Client: A phenylalanine stands out on one helix of my target, a STAS domain-containing protein from Georgenia, and the first helix of my minibinder gathers around it.

Target sequence: MARAQEAGWVSVLASETATRLVLTGELDEAVIHDLRAAVDAAARRALPTEIDARNVTFMDSSSVAALTRLAARLSTRPRLIEPPELLRFLLDVTKLDEAMDVVEQDPGFVGEPLHRKPDVTPA

Starting binder: SRIELERRTFAKGNVSVVLTVYRMADGSFELHFTVNAKTDDLEEIRPVLEAAIDRGYELARAVDPPPPIEINIKIYFN

Modelled complex:
């Protein structure tokens, strides 16, 4: 399959019980600041965290490091939702899948983007 | 500014992988893998890519103390 290069992007969804990062496309230096911001937001929420990876086509080591740093900041391993076979393959050959729990079937998520609802200023 | 230390092609059947090893100005390694695959069968890609990864790690880990290693893999399906 021929595929034009697709710029990556990151969204953060929030519910009362969970946080979900939605990752799409090529996650590299072009989006690393957005990814790190999303990781920081998820870590500060300190809730069970899911990473929706079904549309990821590439991740560099900086992007993987950001996700593994998120895993270290959370009390439970984040769940990697429906990673495409390619991403799962790449995580396996590099051994980076040990930081996450793979979930083959999306349990669903009902929540809102974080930047749509201003939070109270922290104390 | 980076220095290319090695560029090597690993190929079998419908798969080629070009490993390029860079030594960065800060002393770290970047291992770049460009995969060209005329197949969508990942198990056909795996042994060629693993051979390239093993070679890249062999070169980087020969340095003492071992420096940080960054990996970049791009796969093109044709």
């Amino acid at each position: 399959m021929a595929r034009a290069q697709e710029a990556g992007w990151v969204s953060v969804l929030a519910s009362e019980t969970a946080t979900r990062l939605v990752l799409t496309g090529e996650l590299d230096e072009a989006v690393i600041h957005d990814l790190r911001a999303a990781v920081d937001a998820a870590a500060r929420r300190a809730l069970p965290t899911e990473i929706d990876a079904r549309n990821v086509t590439f991740m560099d080591s900086s992007s993987v490091a950001a996700l593994t740093r998120l895993a270290a900041r959370l009390s439970t391993r984040p769940r990697l939702i429906e990673p495409p076979e390619l991403l799962r393959f790449l995580l396996d050959v590099t051994k980076l899948d040990e930081a996450m729990d793979v979930v083959e079937q999306d349990p669903g998520f009902v929540g809102e983007p974080l930047h749509r609802k201003p939070d109270v200023t922290p104390a | 500014s980076r220095i290319e230390l090695e560029r090597r092609t690993f190929a079998k059947g419908n798969v080629s992988v070009v490993l390029t090893v860079y030594r960065m100005a800060d002393g770290s390694f970047e291992l770049h893998f460009t995969v060209n695959a005329k197949t969508d069968d990942l198990e056909e890609i795996r042994p060629v890519l693993e051979a390239a990864i093993d070679r890249g790690y062999e070169l980087a880990r020969a340095v003492d103390p071992p420096p940080p290693i960054e990996i970049n893999i791009k796969i093109y399906f044709n």

What does L49W do to the binder? Its Leu49 rests against that ring, the target's Phe89.

Consultant: Every structure and every shift in binding here is computed, with no measurement to confirm it. By the model, this design is far less likely to bind. No reliable pose emerges, perhaps because the interface as it stands cannot accommodate the larger ring.

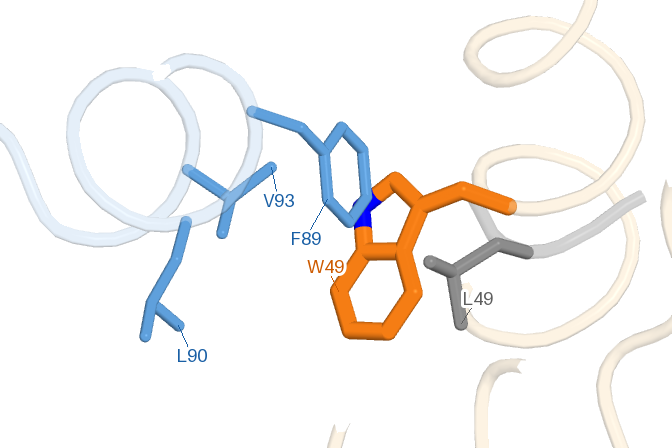
L49W beside target Phe89, Leu90 and Val93, with the old side chain gray, the new one orange and the target's residues blue. These views use one predicted model apiece and draw its polar contacts as dashes; the text goes by what most predictions agree on, which may be fewer bonds.

Client: What about L49W with V18I and I73Y? Val18 has no consistent target contact, while Ile73, on the fourth strand, meets target Leu90.

Consultant: Predicted binding is much less likely than for the start. The binder's placement is uncertain, so I cannot separate the three effects.

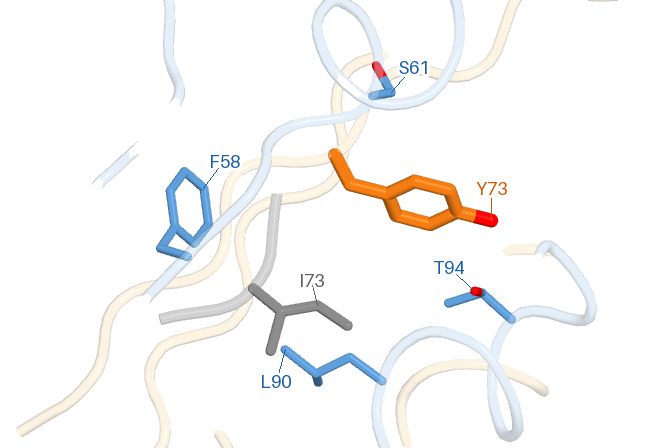
I73Y overlaid on the earlier pose, with target Phe58, Ser61, Leu90 and Thr94.

Client: And L49W with E4P? Glu4, on the first strand, has no regular partner on the target.

Consultant: Again the model finds binding far less likely, with no dependable pose. Proline can disrupt a strand, but L49W was already costly alone. The start remains the current lead.

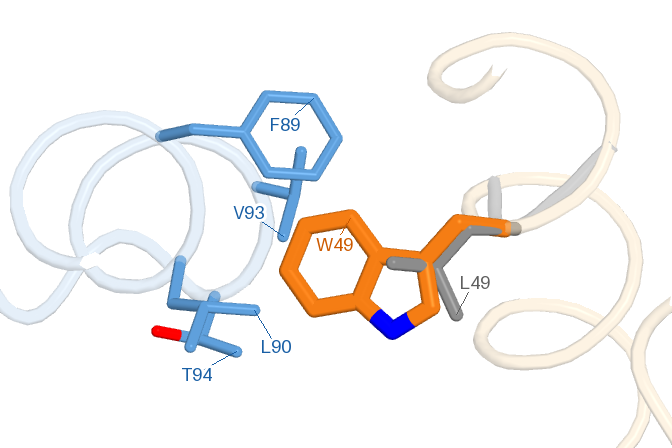
L49W overlaid on the earlier pose, with target Phe89, Leu90, Val93 and Thr94.

Client: Ile53, on the binder's helix, touches target Val93. How does I53Y fare?

Consultant: It is about as likely to bind, by the model, and is not kept. Tyrosine lies against target Thr94 and hydrogen-bonds to its backbone, apparently an even trade for the Val93 contact.

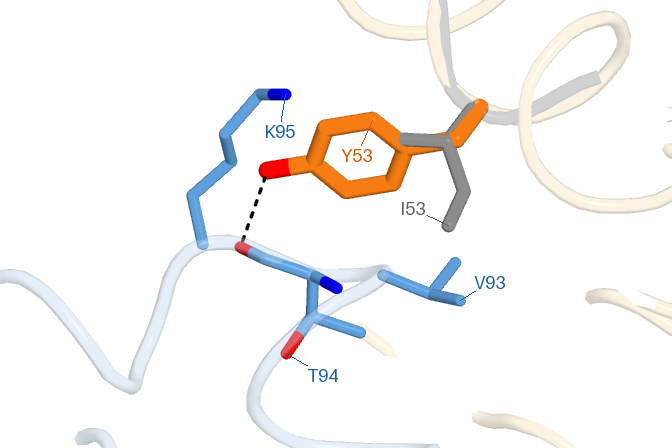
I53Y near target Val93, Thr94 and Lys95, with the old binder overlaid on the new pose.

Client: What about N72Y with I73Y? Asn72 makes no lasting contact, and Ile73 touches target Leu90.

Consultant: This design is far more likely to bind, by the model, and becomes the current lead. Tyr73 keeps the Leu90 contact, lies against target Asp60 and Ser61, hydrogen-bonds to the backbone of Met59, and bonds to Ser61 through its own backbone. Tyr72 only grazes Ser61. Anchoring the strand to this target loop probably explains the gain, though the substitutions arrive together.

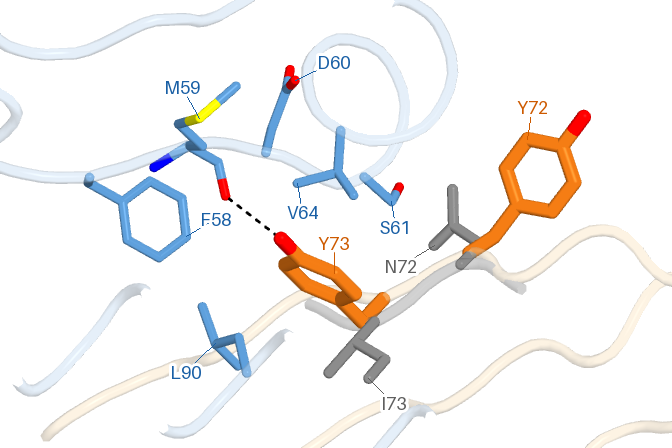
I73Y and N72Y near target Met59, Asp60, Ser61 and Leu90, with the old binder overlaid on the new pose.

Client: The binder's Ile45 also leans on target Phe89. What happens with I45F?

Consultant: Binding becomes much less likely in the model, which cannot place the binder with confidence. A rigid ring may fit poorly where compact isoleucine sits.

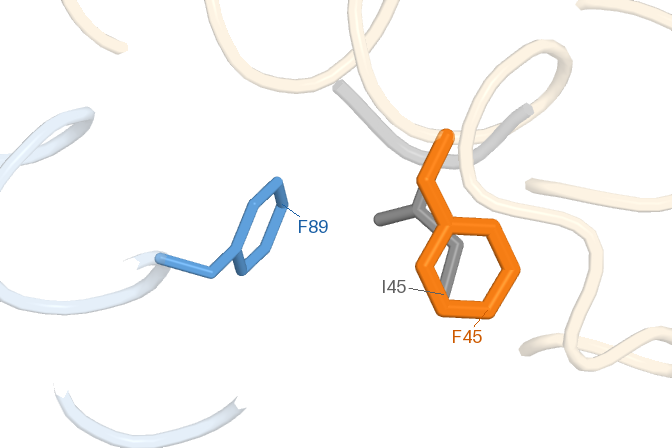
I45F overlaid on the earlier pose, with target Phe89.

Client: And L42A with E70R? Leu42 contacts target Glu85, Leu86 and Phe89, and Glu70 forms a salt bridge with target Arg69.

Consultant: The pair is predicted to be far less likely to bind. Ala42 just brushes Glu85, Arg70 finds no stable partner, and the pose shifts, breaking the salt bridge from binder Arg46 to target Asp92. Lost hydrophobic packing and a positive charge near Arg69 could both contribute.

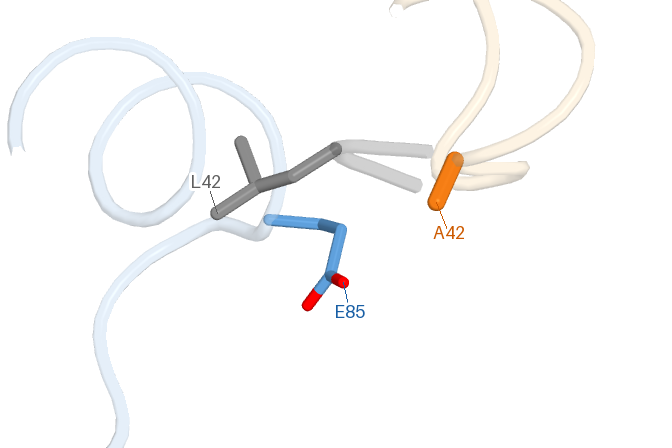
L42A near target Glu85, with the old binder overlaid on the new pose.

Client: What does L49W do in the current lead, with its two tyrosines? Here Leu49 touches target Phe89 and Val93.

Consultant: The model rates it more likely to bind, so it is carried forward. Trp49 spans target Phe89, Leu90, Val93 and Thr94. Binder Ile53 gains target Lys95 and Tyr73 gains Thr94, although some neighboring packing is lost. Plausibly the anchored strand now lets the broad ring settle onto this largely hydrophobic patch. Tyr73 is no guarantee, since the earlier design with V18I also had it.

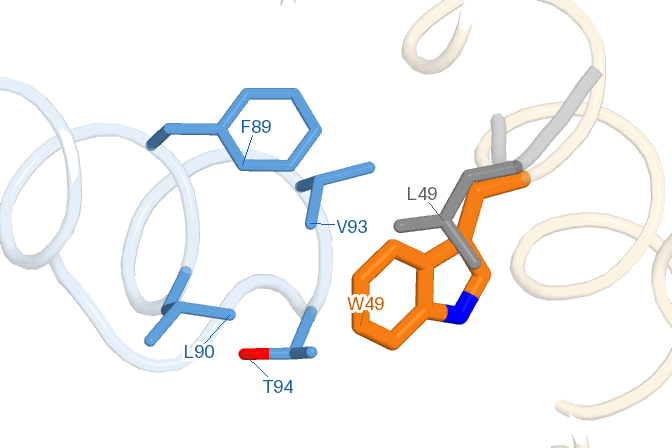
L49W with target Phe89, Leu90, Val93 and Thr94.

Client: How about R46W with E70R? Arg46 lies on target Phe89 and pairs with Asp92, while Glu70 pairs with target Arg69.

Consultant: That leaves the design much less likely to bind, by the model, with no trustworthy pose. Neither new side chain can preserve its salt bridge, a likely cause, but their shares are unknown.

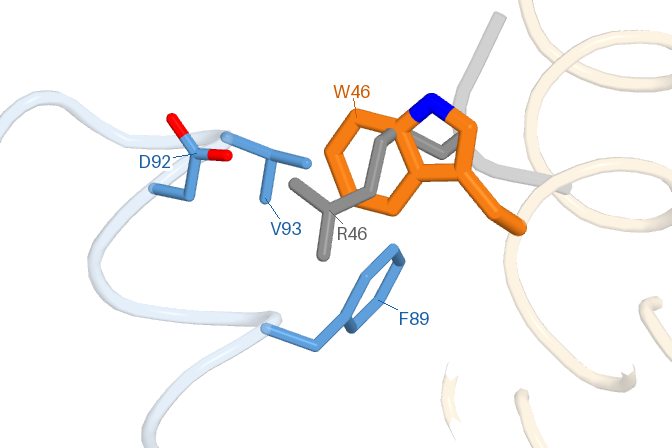
R46W with target Phe89, Asp92 and Val93.

Client: And W49L with I53L? Trp49 covers target Phe89, Leu90, Val93 and Thr94, and Ile53 now meets Thr94 and Lys95.

Consultant: Computed binding is far less likely. Leu49 reaches only Phe89 and Val93, and Leu53 only Val93. The reduced coverage of the target helix probably matters, and the current lead keeps its tryptophan.

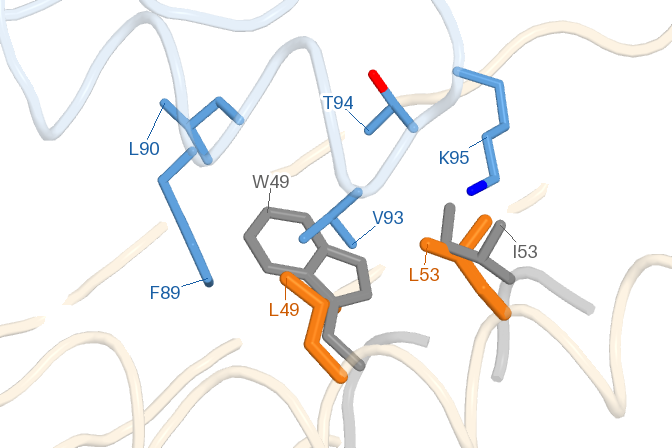
W49L and I53L with target Phe89, Leu90, Val93, Thr94 and Lys95.

Client: What of K12L, A25S and F33N? Lys12 and Phe33 sit on binder strands and Ala25 in a loop, none in steady contact with the target.

Consultant: Together they make binding more likely, by the model, and all three join the current lead. None of the new residues engages the target either. Binder Tyr72 settles against target Ser61, but the contacts do not really explain the gain.

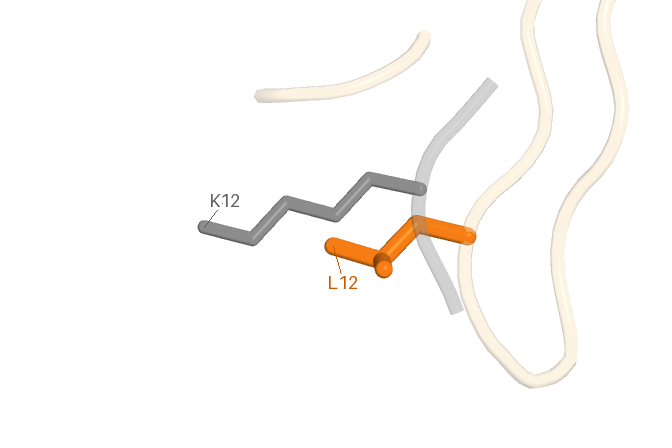
K12L, with no target residue near enough to be drawn.

Client: What does Y73I do alone? Tyr73 contacts target Met59, Asp60, Ser61, Leu90 and Thr94.

Consultant: The model makes this design far less likely to bind. Isoleucine retains Leu90 and Thr94 but loses the packing and hydrogen bonds along Met59 to Ser61, and new contacts elsewhere do not compensate. This isolates Tyr73 as important, probably for its reach and polar tip.

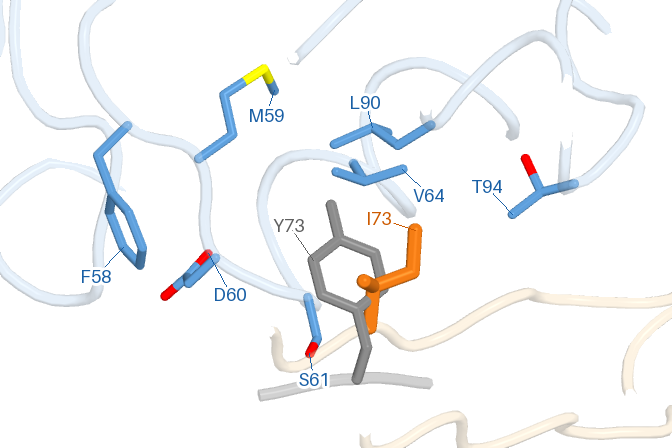
Y73I with target Met59, Asp60, Ser61, Leu90 and Thr94.

Client: Suppose Y73I comes with W49L and D40E? Trp49 here touches target Phe89, Leu90 and Val93, and Asp40, in a binder loop, touches target Met1.

Consultant: It too is much less likely to bind in the prediction. Ile73 holds only Leu90, Leu49 only Phe89, and Glu40 nothing consistently. Losing both aromatic side chains seems explanation enough, so the effect of D40E is unclear.

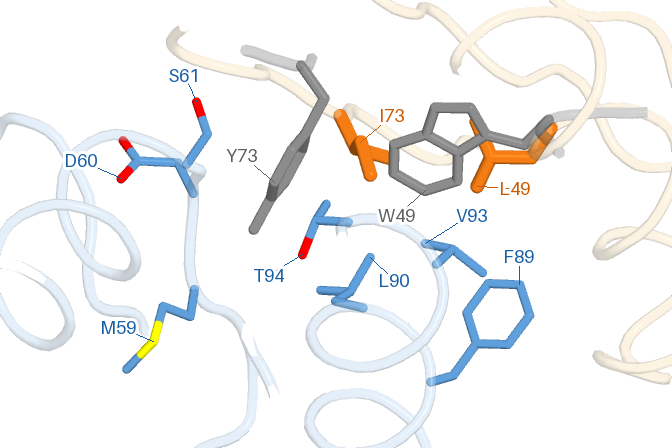
Y73I and W49L with target Met59, Ser61, Phe89, Leu90 and Val93.

Client: What about L42V, Y57F and I71E? Leu42 sits against target Glu85, Leu86 and Phe89, Tyr57 against Lys95, and Ile71 against Thr94.

Consultant: By the model, binding is far less likely, and no clear pose appears. Valine shortens a hydrophobic contact, phenylalanine drops a hydroxyl, and glutamate puts charge at a packing position. Any of these might be responsible.

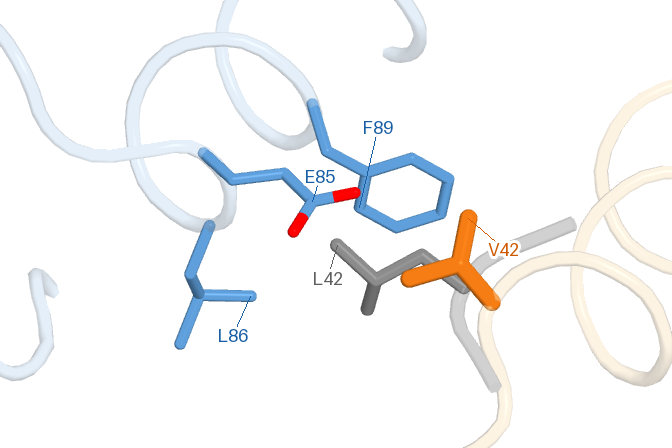
L42V overlaid on the earlier pose, with target Glu85, Leu86 and Phe89.

Client: And T39M, D40W and N78V, all in binder loops? Of the old residues, only Asp40 regularly touches the target, at Met1.

Consultant: The design comes out much less likely to bind in the model. Trp40 finds target Leu86, while Met39 and Val78 stay unengaged. The binder shifts, and its Leu42, Arg46 and Trp49 lose target Leu86, Phe89 and Leu90, respectively. The new ring may be competing with the helix for its place.

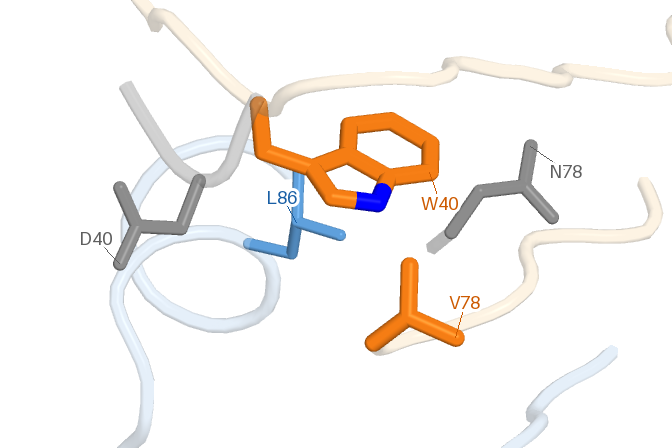
D40W and N78V with target Leu86, the old binder overlaid on the new pose.

Client: How do L42R and I75R fare? Leu42 has its patch around target Leu86, and Ile75, on the fourth strand, touches target Phe58.

Consultant: They make predicted binding far less likely, with no convincing placement. Both put a long, charged side chain against mostly hydrophobic surface, a cost that nearby target Glu85 apparently cannot offset.

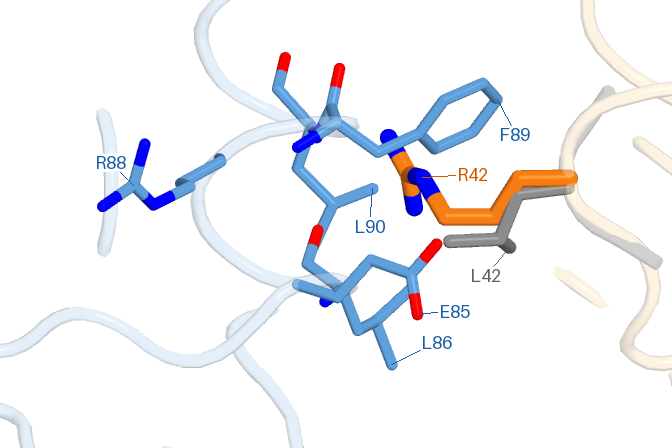
L42R overlaid on the earlier pose, with target Glu85, Leu86, Arg88 and Phe89.

Client: And D54Y? Asp54, on the binder's helix, only skims target Lys95.

Consultant: This design is also far less likely to bind, by the model, and the current lead stands. Tyr54 makes no lasting target contact. A lost attraction to the lysine may contribute, but so faint a contact hardly explains so large a drop.

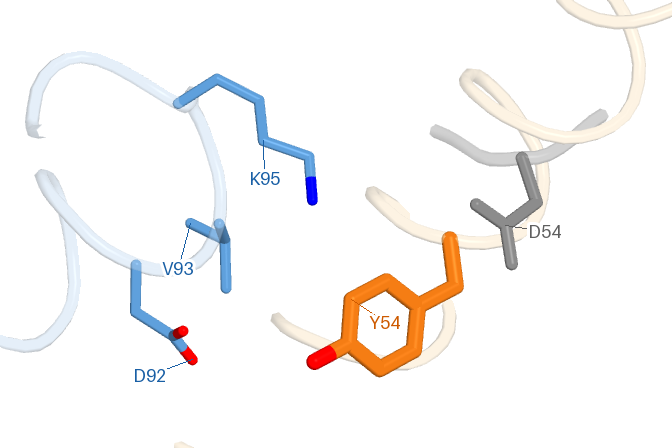
D54Y with target Asp92, Val93 and Lys95.

Client: Which design comes out best overall?

Consultant: The one carrying K12L, A25S, F33N, L49W, N72Y and I73Y. By the model, it is far more likely to bind than the start, and its interface is predicted with confidence.

Final binder: SRIELERRTFALGNVSVVLTVYRMSDGSFELHNTVNAKTDDLEEIRPVWEAAIDRGYELARAVDPPPPIEIYYKIYFN

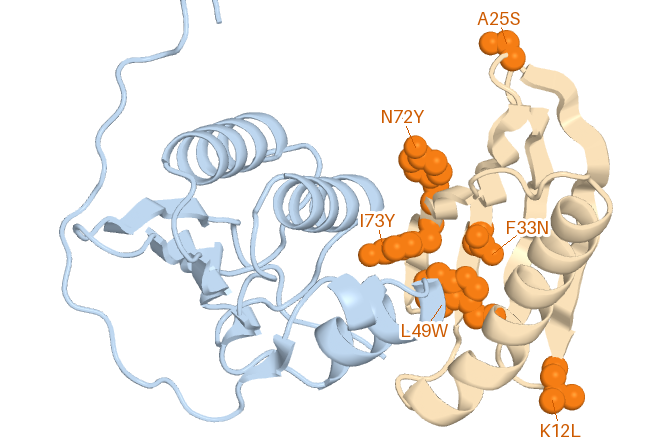
The whole final complex, with the target pale blue, the binder pale orange and side chains that differ from the start as orange spheres.

Client: So what does this target want from a binder?

Consultant: The predictions favor two neighboring grips. One is a tyrosine at binder position 73, linking target Leu90 to the Met59 to Ser61 stretch through packing and hydrogen bonds. The other is a hydrophobic helix face around target Phe89, with leucine at 42, isoleucine at 45 and tryptophan at 49, though the tryptophan helps only in designs that already have both Tyr72 and Tyr73. Binder position 53 tolerates tyrosine in the starting design.

The favored designs also keep binder Ile75 on target Phe58, binder Asp54 near target Lys95, and salt bridges from binder Arg46 and Glu70 to target Asp92 and Arg69. The predictions argue against phenylalanine at 45, tyrosine at 54 and isoleucine at 73. Less certainly, because those substitutions come in groups, they disfavor shrinking Leu42, adding bulk at 40, breaking the salt bridges, or putting charge at packing positions 42, 71 and 75.